The starting design is a 113-residue nanobody directed at the protein-export chaperone SecB from Staphylococcus.

Target sequence: MGEVRKDIRFNEPYLKNISFNVNNNFNVEKFEGISEIKLEISKGFEKAFDKENDLKGSSLVSIEIEIGGMEEINPFHIKVEVAAIFEWDNFKPNEVDDYLNINAAAILYSYCRPHISYITSASGLPTYILPFYNFTNNKMNN

Starting nanobody: DVQLQASGGGSVQAGGSLRLSCVASQNASKLIVMGWYRQVPGSQRERVALIFRVGPSYAGSVEGRFTISRDNAKNSIYLQMNNLKPEDSAVYYCRAEDKHEYWGQGTQVTVSS

Predicted starting complex, target first:
Amino acid sequence: MGEVRKDIRFNEPYLKNISFNVNNNFNVEKFEGISEIKLEISKGFEKAFDKENDLKGSSLVSIEIEIGGMEEINPFHIKVEVAAIFEWDNFKPNEVDDYLNINAAAILYSYCRPHISYITSASGLPTYILPFYNFTNNKMNN
Amino acid sequence: DVQLQASGGGSVQAGGSLRLSCVASQNASKLIVMGWYRQVPGSQRERVALIFRVGPSYAGSVEGRFTISRDNAKNSIYLQMNNLKPEDSAVYYCRAEDKHEYWGQGTQVTVSS
């Protein structure tokens, strides 16, 4: 069987936005630990297909991560947005939707981790290390 | 470093047309994606249209009315805006992207009822 090669590639993910605010309202007596800080993930992608071959296309993929907030239980509030351009050949449209929602999201999420770790370690507060996240669970998409 | 110059804005009555142009300072064929965003005062910039090597992608609010095109020989993209509505009034920004995000100066589009 002559298998046509599936190929998907992306440029180096880049930081679009980062914000970090120390919460002066933070109450250490109400703090429940680093693992209990609220983590919210938002993802998005814009895609286009070749006019004559819908197995070939491109997407601008982004992920936004929000950690903590300004309530007394949170030591900080962080937002990070990372994006990349993905290009593919020989992917069916539904196959590429699965890839973008799962694999591309996980790649970009991992690229957010060093930004968050660095800025929290520099703050004099406990370092926040972005936990592993399973993107195959759609209930985590907000 | 890429510089983008946007032009073609202006005033038009509802139902009218405008054509925006954006010229890149370097070989546009090396830019993976280019496109247009728009912004009204007090709001975030919103995507209008992107053009990738393979083809275009449009925001739902402009699909069927706007057409993005690319001319690599002139290092340019264009946005043909037909059947304009008052809610299309905004500053339109040209964007280009490869490993970095580049923005042009805005061009004002005003659509009156």
């Amino acid at each position: 069987m002559g298998e046509v090669r599936k190929d998907i590639r992306f440029n180096e993910p880049y930081l679009k936005n980062i914000s970090f605010n120390v919460n002066n309202n933070f109450n250490v007596e109400k703090f429940e630990g680093i693992s209990e800080i609220k983590l919210e993930i938002s993802k998005g992608f814009e895609k286009a297909f070749d006019k004559e071959n819908d197995l070939k296309g491109s997407s601008l993929v982004s992920i936004e991560i929000e950690i903590g907030g300004m309530e007394e239980i949170n030591p900080f509030h962080i937002k990070v947005e990372v994006a990349a351009i993905f290009e593919w050949d020989n992917f069916k449209p539904n196959e590429v939707d699965d890839y973008l929602n799962i694999n591309a999201a996980a790649i970009l999420y991992s690229y957010c981790r060093p930004h968050i770790s660095y800025i929290t370690s520099a703050s004099g507060l406990p370092t926040y290390i972005l936990p592993f996240y399973n993107f195959t669970n759609n209930k985590m998409n907000n | 470093d890429v510089q983008l110059q946007a032009s073609g804005g202006g005033s038009v009555q509802a139902g009218g047309s405008l054509r925006l142009s954006c010229v890149a300072s370097q070989n546009a064929s090396k830019l993976i994606v280019m496109g247009w965003y728009r912004q009204v005062p007090g709001s975030q910039r919103e995507r209008v249209a992107l053009i990738f090597r393979v083809g275009p992608s449009y925001a739902g609010s402009v699909e069927g009315r706007f057409t993005i095109s690319r001319d690599n020989a002139k290092n340019s993209i264009y946005l043909q805006m037909n059947n304009l509505k008052p809610e299309d009034s905004a500053v339109y920004y040209c964007r280009a992207e490869d490993k970095h995000e580049y923005w042009g100066q805005g061009t004002q589009v005003t659509v009156s009822s």

Residues are numbered sequentially along each chain, not by an antibody scheme. All structures and binding effects here are computed estimates that have not been checked by experiment.

The nanobody sits on a surface made mostly of β-strands. In CDR2, its Phe52 rests against the target's Ala48, Ser58, Ser59 and Leu60, while its Val54 lies along the target's Ala48 to Asp50, Lys56 and Gly57. Ile32 and Val33 of CDR1 cover the target's Ile85, and Glu97 of CDR3 meets the target's Tyr14 and Leu60. Salt bridges join the binder's Arg47, Arg53 and Glu101 to the target's Glu46, Glu87 and Lys16, respectively.

## Step 1

Q: What does L50P/F52W, in CDR2, do to the starting design?

A: Predicted affinity is much lower, and the edits are dropped. The binder's Leu50 lay against the target's Glu46, and Phe52 against the patch around Leu60, but the variant cannot be placed reliably. Proline may distort the backbone, or tryptophan may be too large for the patch.

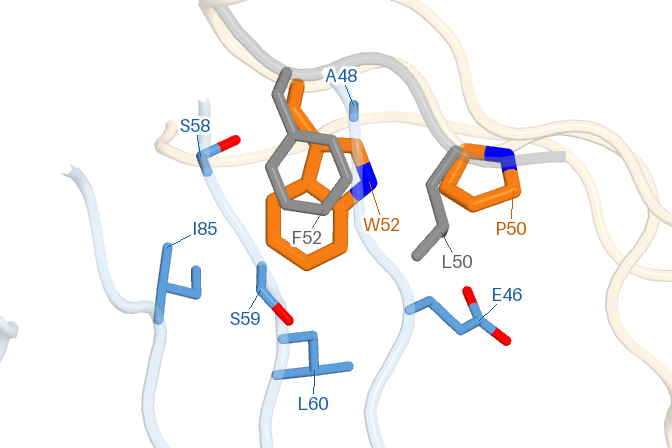
F52W and L50P near the target's Glu46, Ala48 and Leu60, with old side chains gray, new ones orange and target residues blue. In every panel, a dashed line is a polar contact in that particular model; the discussion ignores those that don't recur across predictions.

## Step 2

Q: How does L50F/R53T/V54N compare with the starting design?

A: The modelled interaction gets far weaker, so the start remains the current lead. No dependable pose emerges. Threonine cannot reproduce Arg53's salt bridge to the target's Glu87, asparagine puts a polar group where Val54 made close contact, and phenylalanine adds bulk by the target's Glu46. Any of these could contribute.

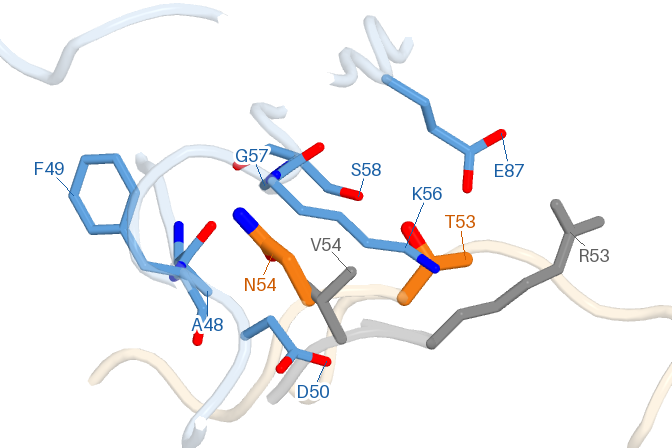
V54N and R53T, overlaid on the earlier pose, with the target's Asp50, Lys56 and Glu87.

## Step 3

Q: What follows from E97I, in CDR3?

A: Predicted affinity is higher, and this variant becomes the current lead. Ile97 gives up glutamate's hydrogen bond to the target's Tyr14, but stays against that ring and Leu60 and also reaches Ile85. The binder's Glu101 now contacts Tyr14 and takes over the hydrogen bond. A nonpolar side chain probably suits this hydrophobic cluster better than a charge that must shed water.

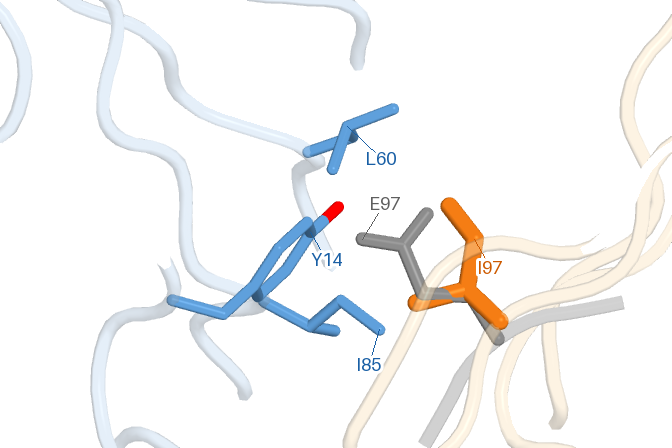
E97I with the target's Tyr14, Leu60 and Ile85.

## Step 4

Q: How does the design respond to A28I/I32Y/R95Y?

A: The modelled interaction gets stronger, and all three edits are carried forward. Tyr32 keeps isoleucine's contacts with the target's Asn11 and Ile85 and extends to Glu87. Tyr95 only brushes the target's Tyr14 and Leu60, but it removes a positive charge that sat near the target's Lys16. Position 28 makes no lasting contact before or after. Wider coverage and less repulsion are both plausible reasons, though neither is isolated.

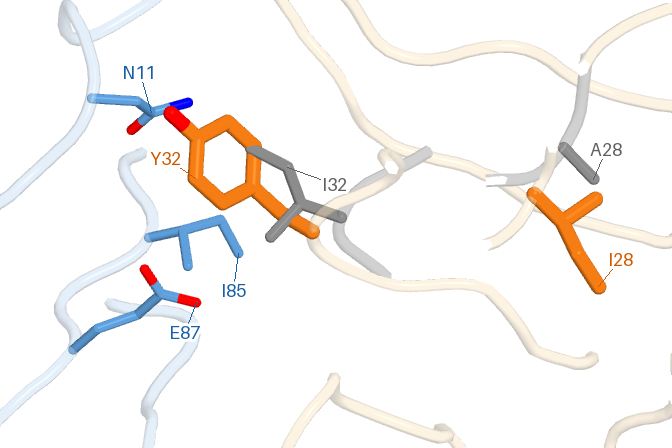
I32Y and A28I with the target's Asn11, Ile85 and Glu87.

## Step 5

Q: What is the effect of G55F/E101A?

A: Predicted affinity is far lower, and the current lead stands. The variant has no trustworthy placement. Alanine can make neither Glu101's hydrogen bond to the target's Tyr14 nor its salt bridge to Lys16. Phenylalanine also adds a ring where Gly55 just grazed the target's Ala48 and Phe49, so lost polar contacts and crowding are both candidates.

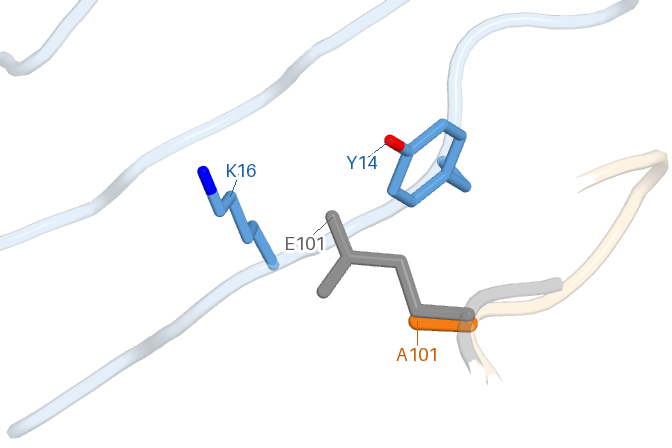
E101A, overlaid on the earlier pose, with the target's Tyr14 and Lys16.

## Step 6

Q: Where does R53Y/V54K, in CDR2, leave the design?

A: It leaves the modelled interaction much weaker and is discarded. The binding position becomes uncertain. Tyrosine lacks the charge that paired Arg53 with the target's Glu87, and moving a positive charge to the next position does not compensate. Lysine may also fit poorly in Val54's place, close to the target's own Lys56.

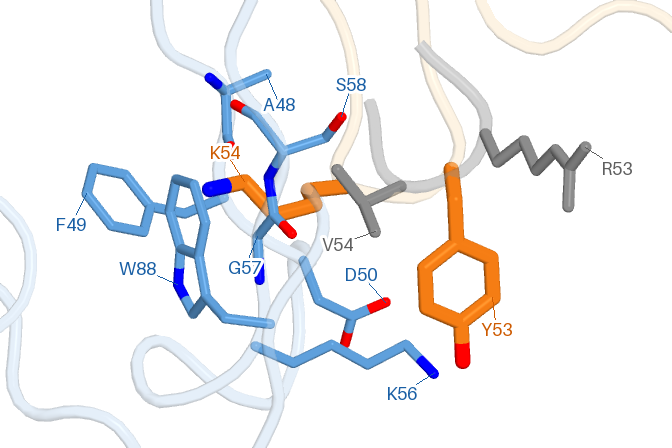
V54K and R53Y, overlaid on the earlier pose, with the target's Asp50, Lys56 and Trp88.

## Step 7

Q: What happens with Y32G/F52R?

A: Predicted affinity is sharply lower, so neither edit is kept. Two aromatic rings go at once, and the model finds no convincing complex. Glycine has no side chain to cover the target's Asn11 and Ile85, while arginine brings a charge to the uncharged patch that Phe52 occupied.

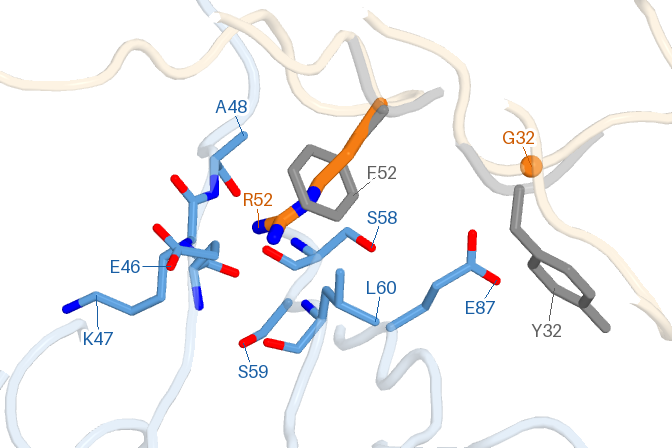
F52R and Y32G, overlaid on the earlier pose, with the target's Ala48, Leu60 and Glu87.

## Step 8

Q: What does E101D do on its own?

A: Predicted affinity is about the same, and the current lead keeps Glu101. The shorter aspartate still touches and hydrogen bonds to the target's Tyr14, but loses the contact and salt bridge with Lys16. This suggests that the bridge adds little here. The Tyr14 interaction may matter more, although this edit does not test it.

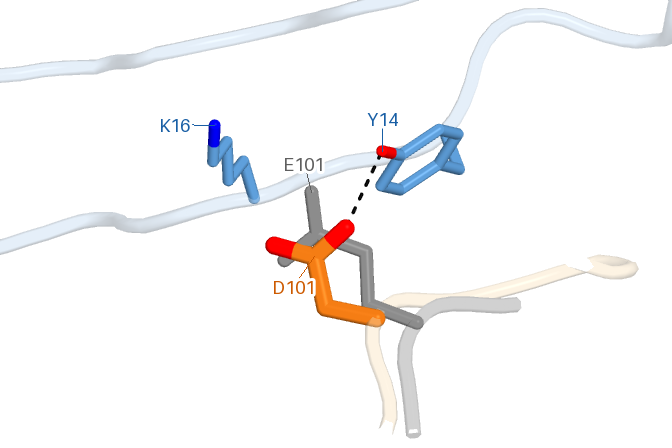
E101D with the target's Tyr14 and Lys16.

## Step 9

Q: How does Y32T/G55I fare?

A: The modelled interaction gets a great deal weaker, and the pair is set aside. No pose is well supported. Threonine offers less surface than Tyr32 did to the target's Asn11, Ile85 and Glu87. Branched isoleucine could also strain the loop at Gly55, since glycine permits backbone angles that other residues resist.

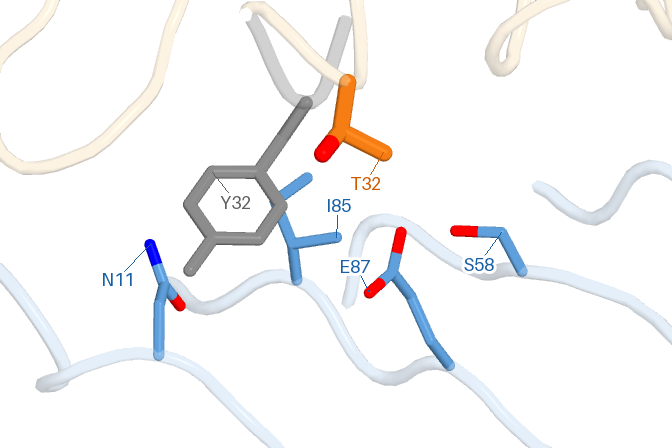
Y32T, overlaid on the earlier pose, with the target's Asn11, Ile85 and Glu87.

## Step 10

Q: What comes of P56I/H100G, in CDR2 and CDR3?

A: Predicted affinity is higher, and both edits join the current lead. Ile56 skims the target's Ala48 as proline did, and Gly100 lightly touches Tyr14 where histidine had no consistent contact. These slight contacts do not explain the gain. However, the binder's Val54 leaves the target's Ala48 and Phe49 and forms a backbone hydrogen bond to Ser58. Added loop flexibility may allow that adjustment, but neither edit is tested alone.

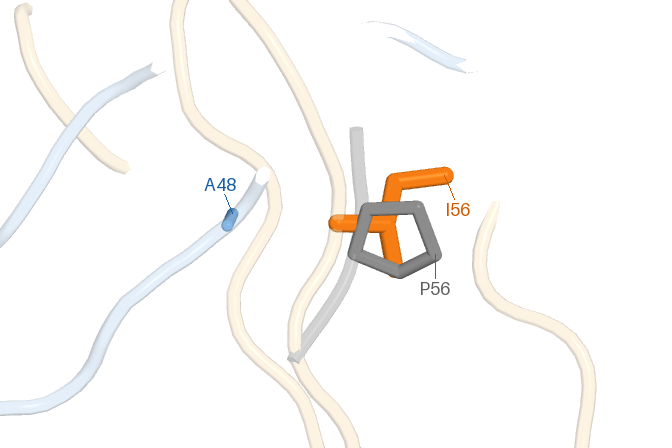
P56I with the target's Ala48.

## Step 11

Q: What is the result of G55Y/I97M/G100F?

A: The modelled interaction gets far weaker, leaving the current lead unchanged. The variant cannot be positioned with confidence. Rings replace glycines that lay close to the target's Ala48, Phe49 and Tyr14, which could crowd both loops. Methionine is nonpolar, but may fit the target's Tyr14, Leu60 and Ile85 less neatly than Ile97.

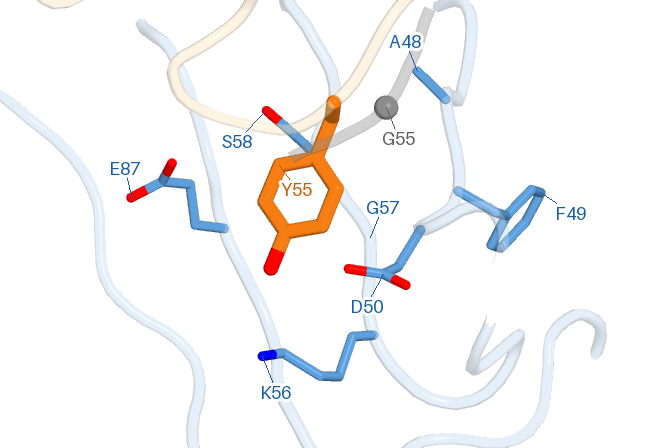
G55Y with the target's Ala48, Phe49 and Asp50.

## Step 12

Q: How does R53W/V54L/D98L compare with the current lead?

A: Its predicted affinity is much lower, and it is not kept. The pose is unresolved. Tryptophan cannot form a salt bridge with the target's Glu87, and the longer leucine may unsettle Val54's fit against the target's Asp50, Lys56 and Gly57. Asp98 had only a glancing contact with the target's Asn11, so its part is unclear.

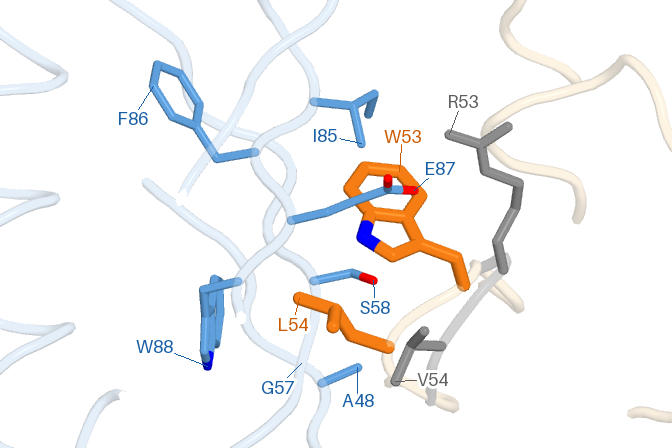
V54L and R53W, overlaid on the earlier pose, with the target's Gly57, Ser58 and Glu87.

## Step 13

Q: What does F52L/G100N/E101D do?

A: The modelled interaction gets much weaker, and the edits are dropped. Leu52 still meets the target's Ser58 and Ser59 but misses Ala48 and Leu60. Asp101 touches the target's Tyr14 without the hydrogen bond and loses Lys16, while Asn100 grazes Tyr14 as glycine did. The binder's Arg53 gains contact with the target's Glu87. Since E101D alone changed little in an earlier lead, the lost ring is a reasonable suspect, though the combination may matter.

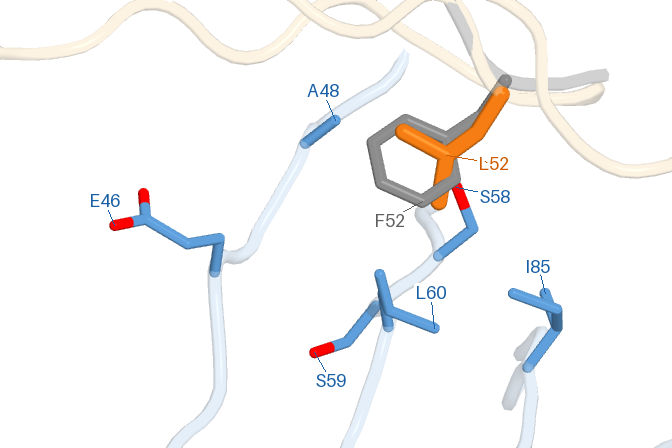
F52L with the target's Ala48, Ser58, Ser59 and Leu60.

## Step 14

Q: What follows from G55F/G100A?

A: Predicted affinity is far lower, and the current lead stays. The nanobody shifts, with Phe55 lying against the target's Val22, Asn24 and Phe26, while Ala100 loses glycine's light touch on Tyr14. The binder's Tyr32, Arg47 and Phe52 lose contact with the target's Asn11, Glu46 and Ala48, respectively. A ring at position 55 probably does not fit the original pose, although alanine's role is not separated.

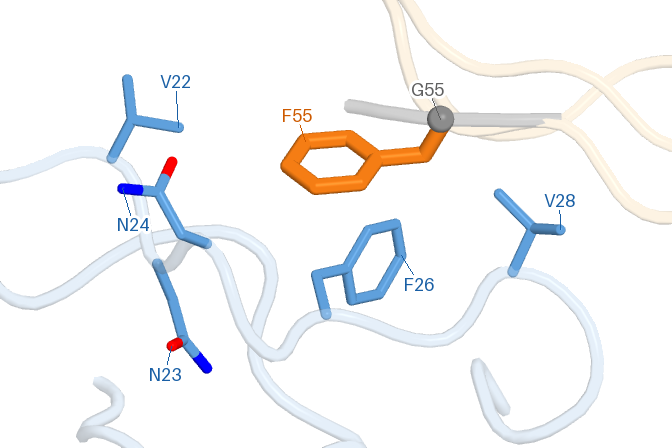
G55F, with the old binder overlaid on the new pose, beside the target's Val22, Asn24 and Phe26.

## Step 15

Q: What happens with Y32D/F52N/G55F?

A: The modelled interaction gets far weaker, and none of the edits is retained. No reliable complex forms in the model. Small polar side chains replace the rings that covered the target's Ile85 and Leu60, and Asp32 could be repelled by the target's Glu87. Phenylalanine again adds bulk at position 55.

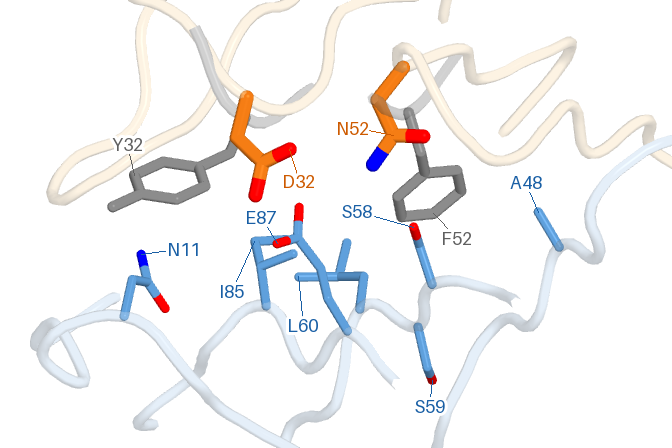
F52N and Y32D, overlaid on the earlier pose, with the target's Leu60, Ile85 and Glu87.

## What the target wants

The best design is the lead from step 10, carrying A28I/I32Y/P56I/R95Y/E97I/H100G. Its predicted affinity is far higher than the start's, and its interface is modelled with confidence.

Final nanobody: DVQLQASGGGSVQAGGSLRLSCVASQNISKLYVMGWYRQVPGSQRERVALIFRVGISYAGSVEGRFTISRDNAKNSIYLQMNNLKPEDSAVYYCYAIDKGEYWGQGTQVTVSS

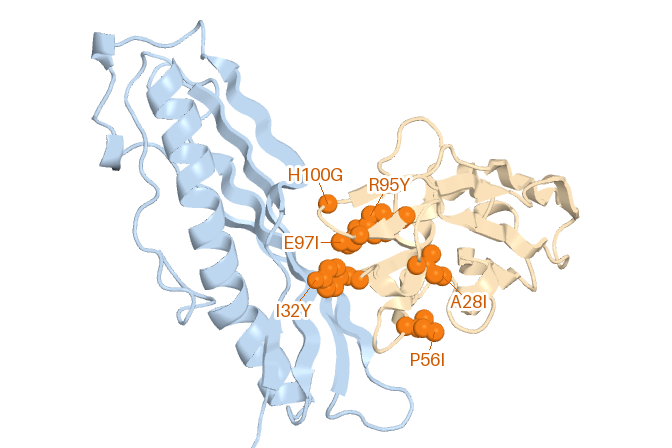
The whole final complex, with the target pale blue, the binder pale orange and side chains that differ from the start as orange spheres.

The predictions favor nonpolar cover over the target's Tyr14, Leu60 and Ile85. Isoleucine at binder position 97 has the clearest support, from an isolated edit. Phe52, Val33 and a sizeable side chain such as Tyr32 complete that cover, with compact Val54 alongside the target's Asp50, Lys56 and Gly57.

Around this core, the favored design pairs Arg47 with the target's Glu46 and Arg53 with Glu87. An acid at position 101 hydrogen bonds to the target's Tyr14, while its bridge to Lys16 appears dispensable.

The predictions argue against bulk at Gly55, replacing Phe52, Arg53 or Val54, shrinking position 32, and perhaps a positive charge at position 95 near the target's Lys16. These cautions all come from combined edits, so they are less certain for any single position.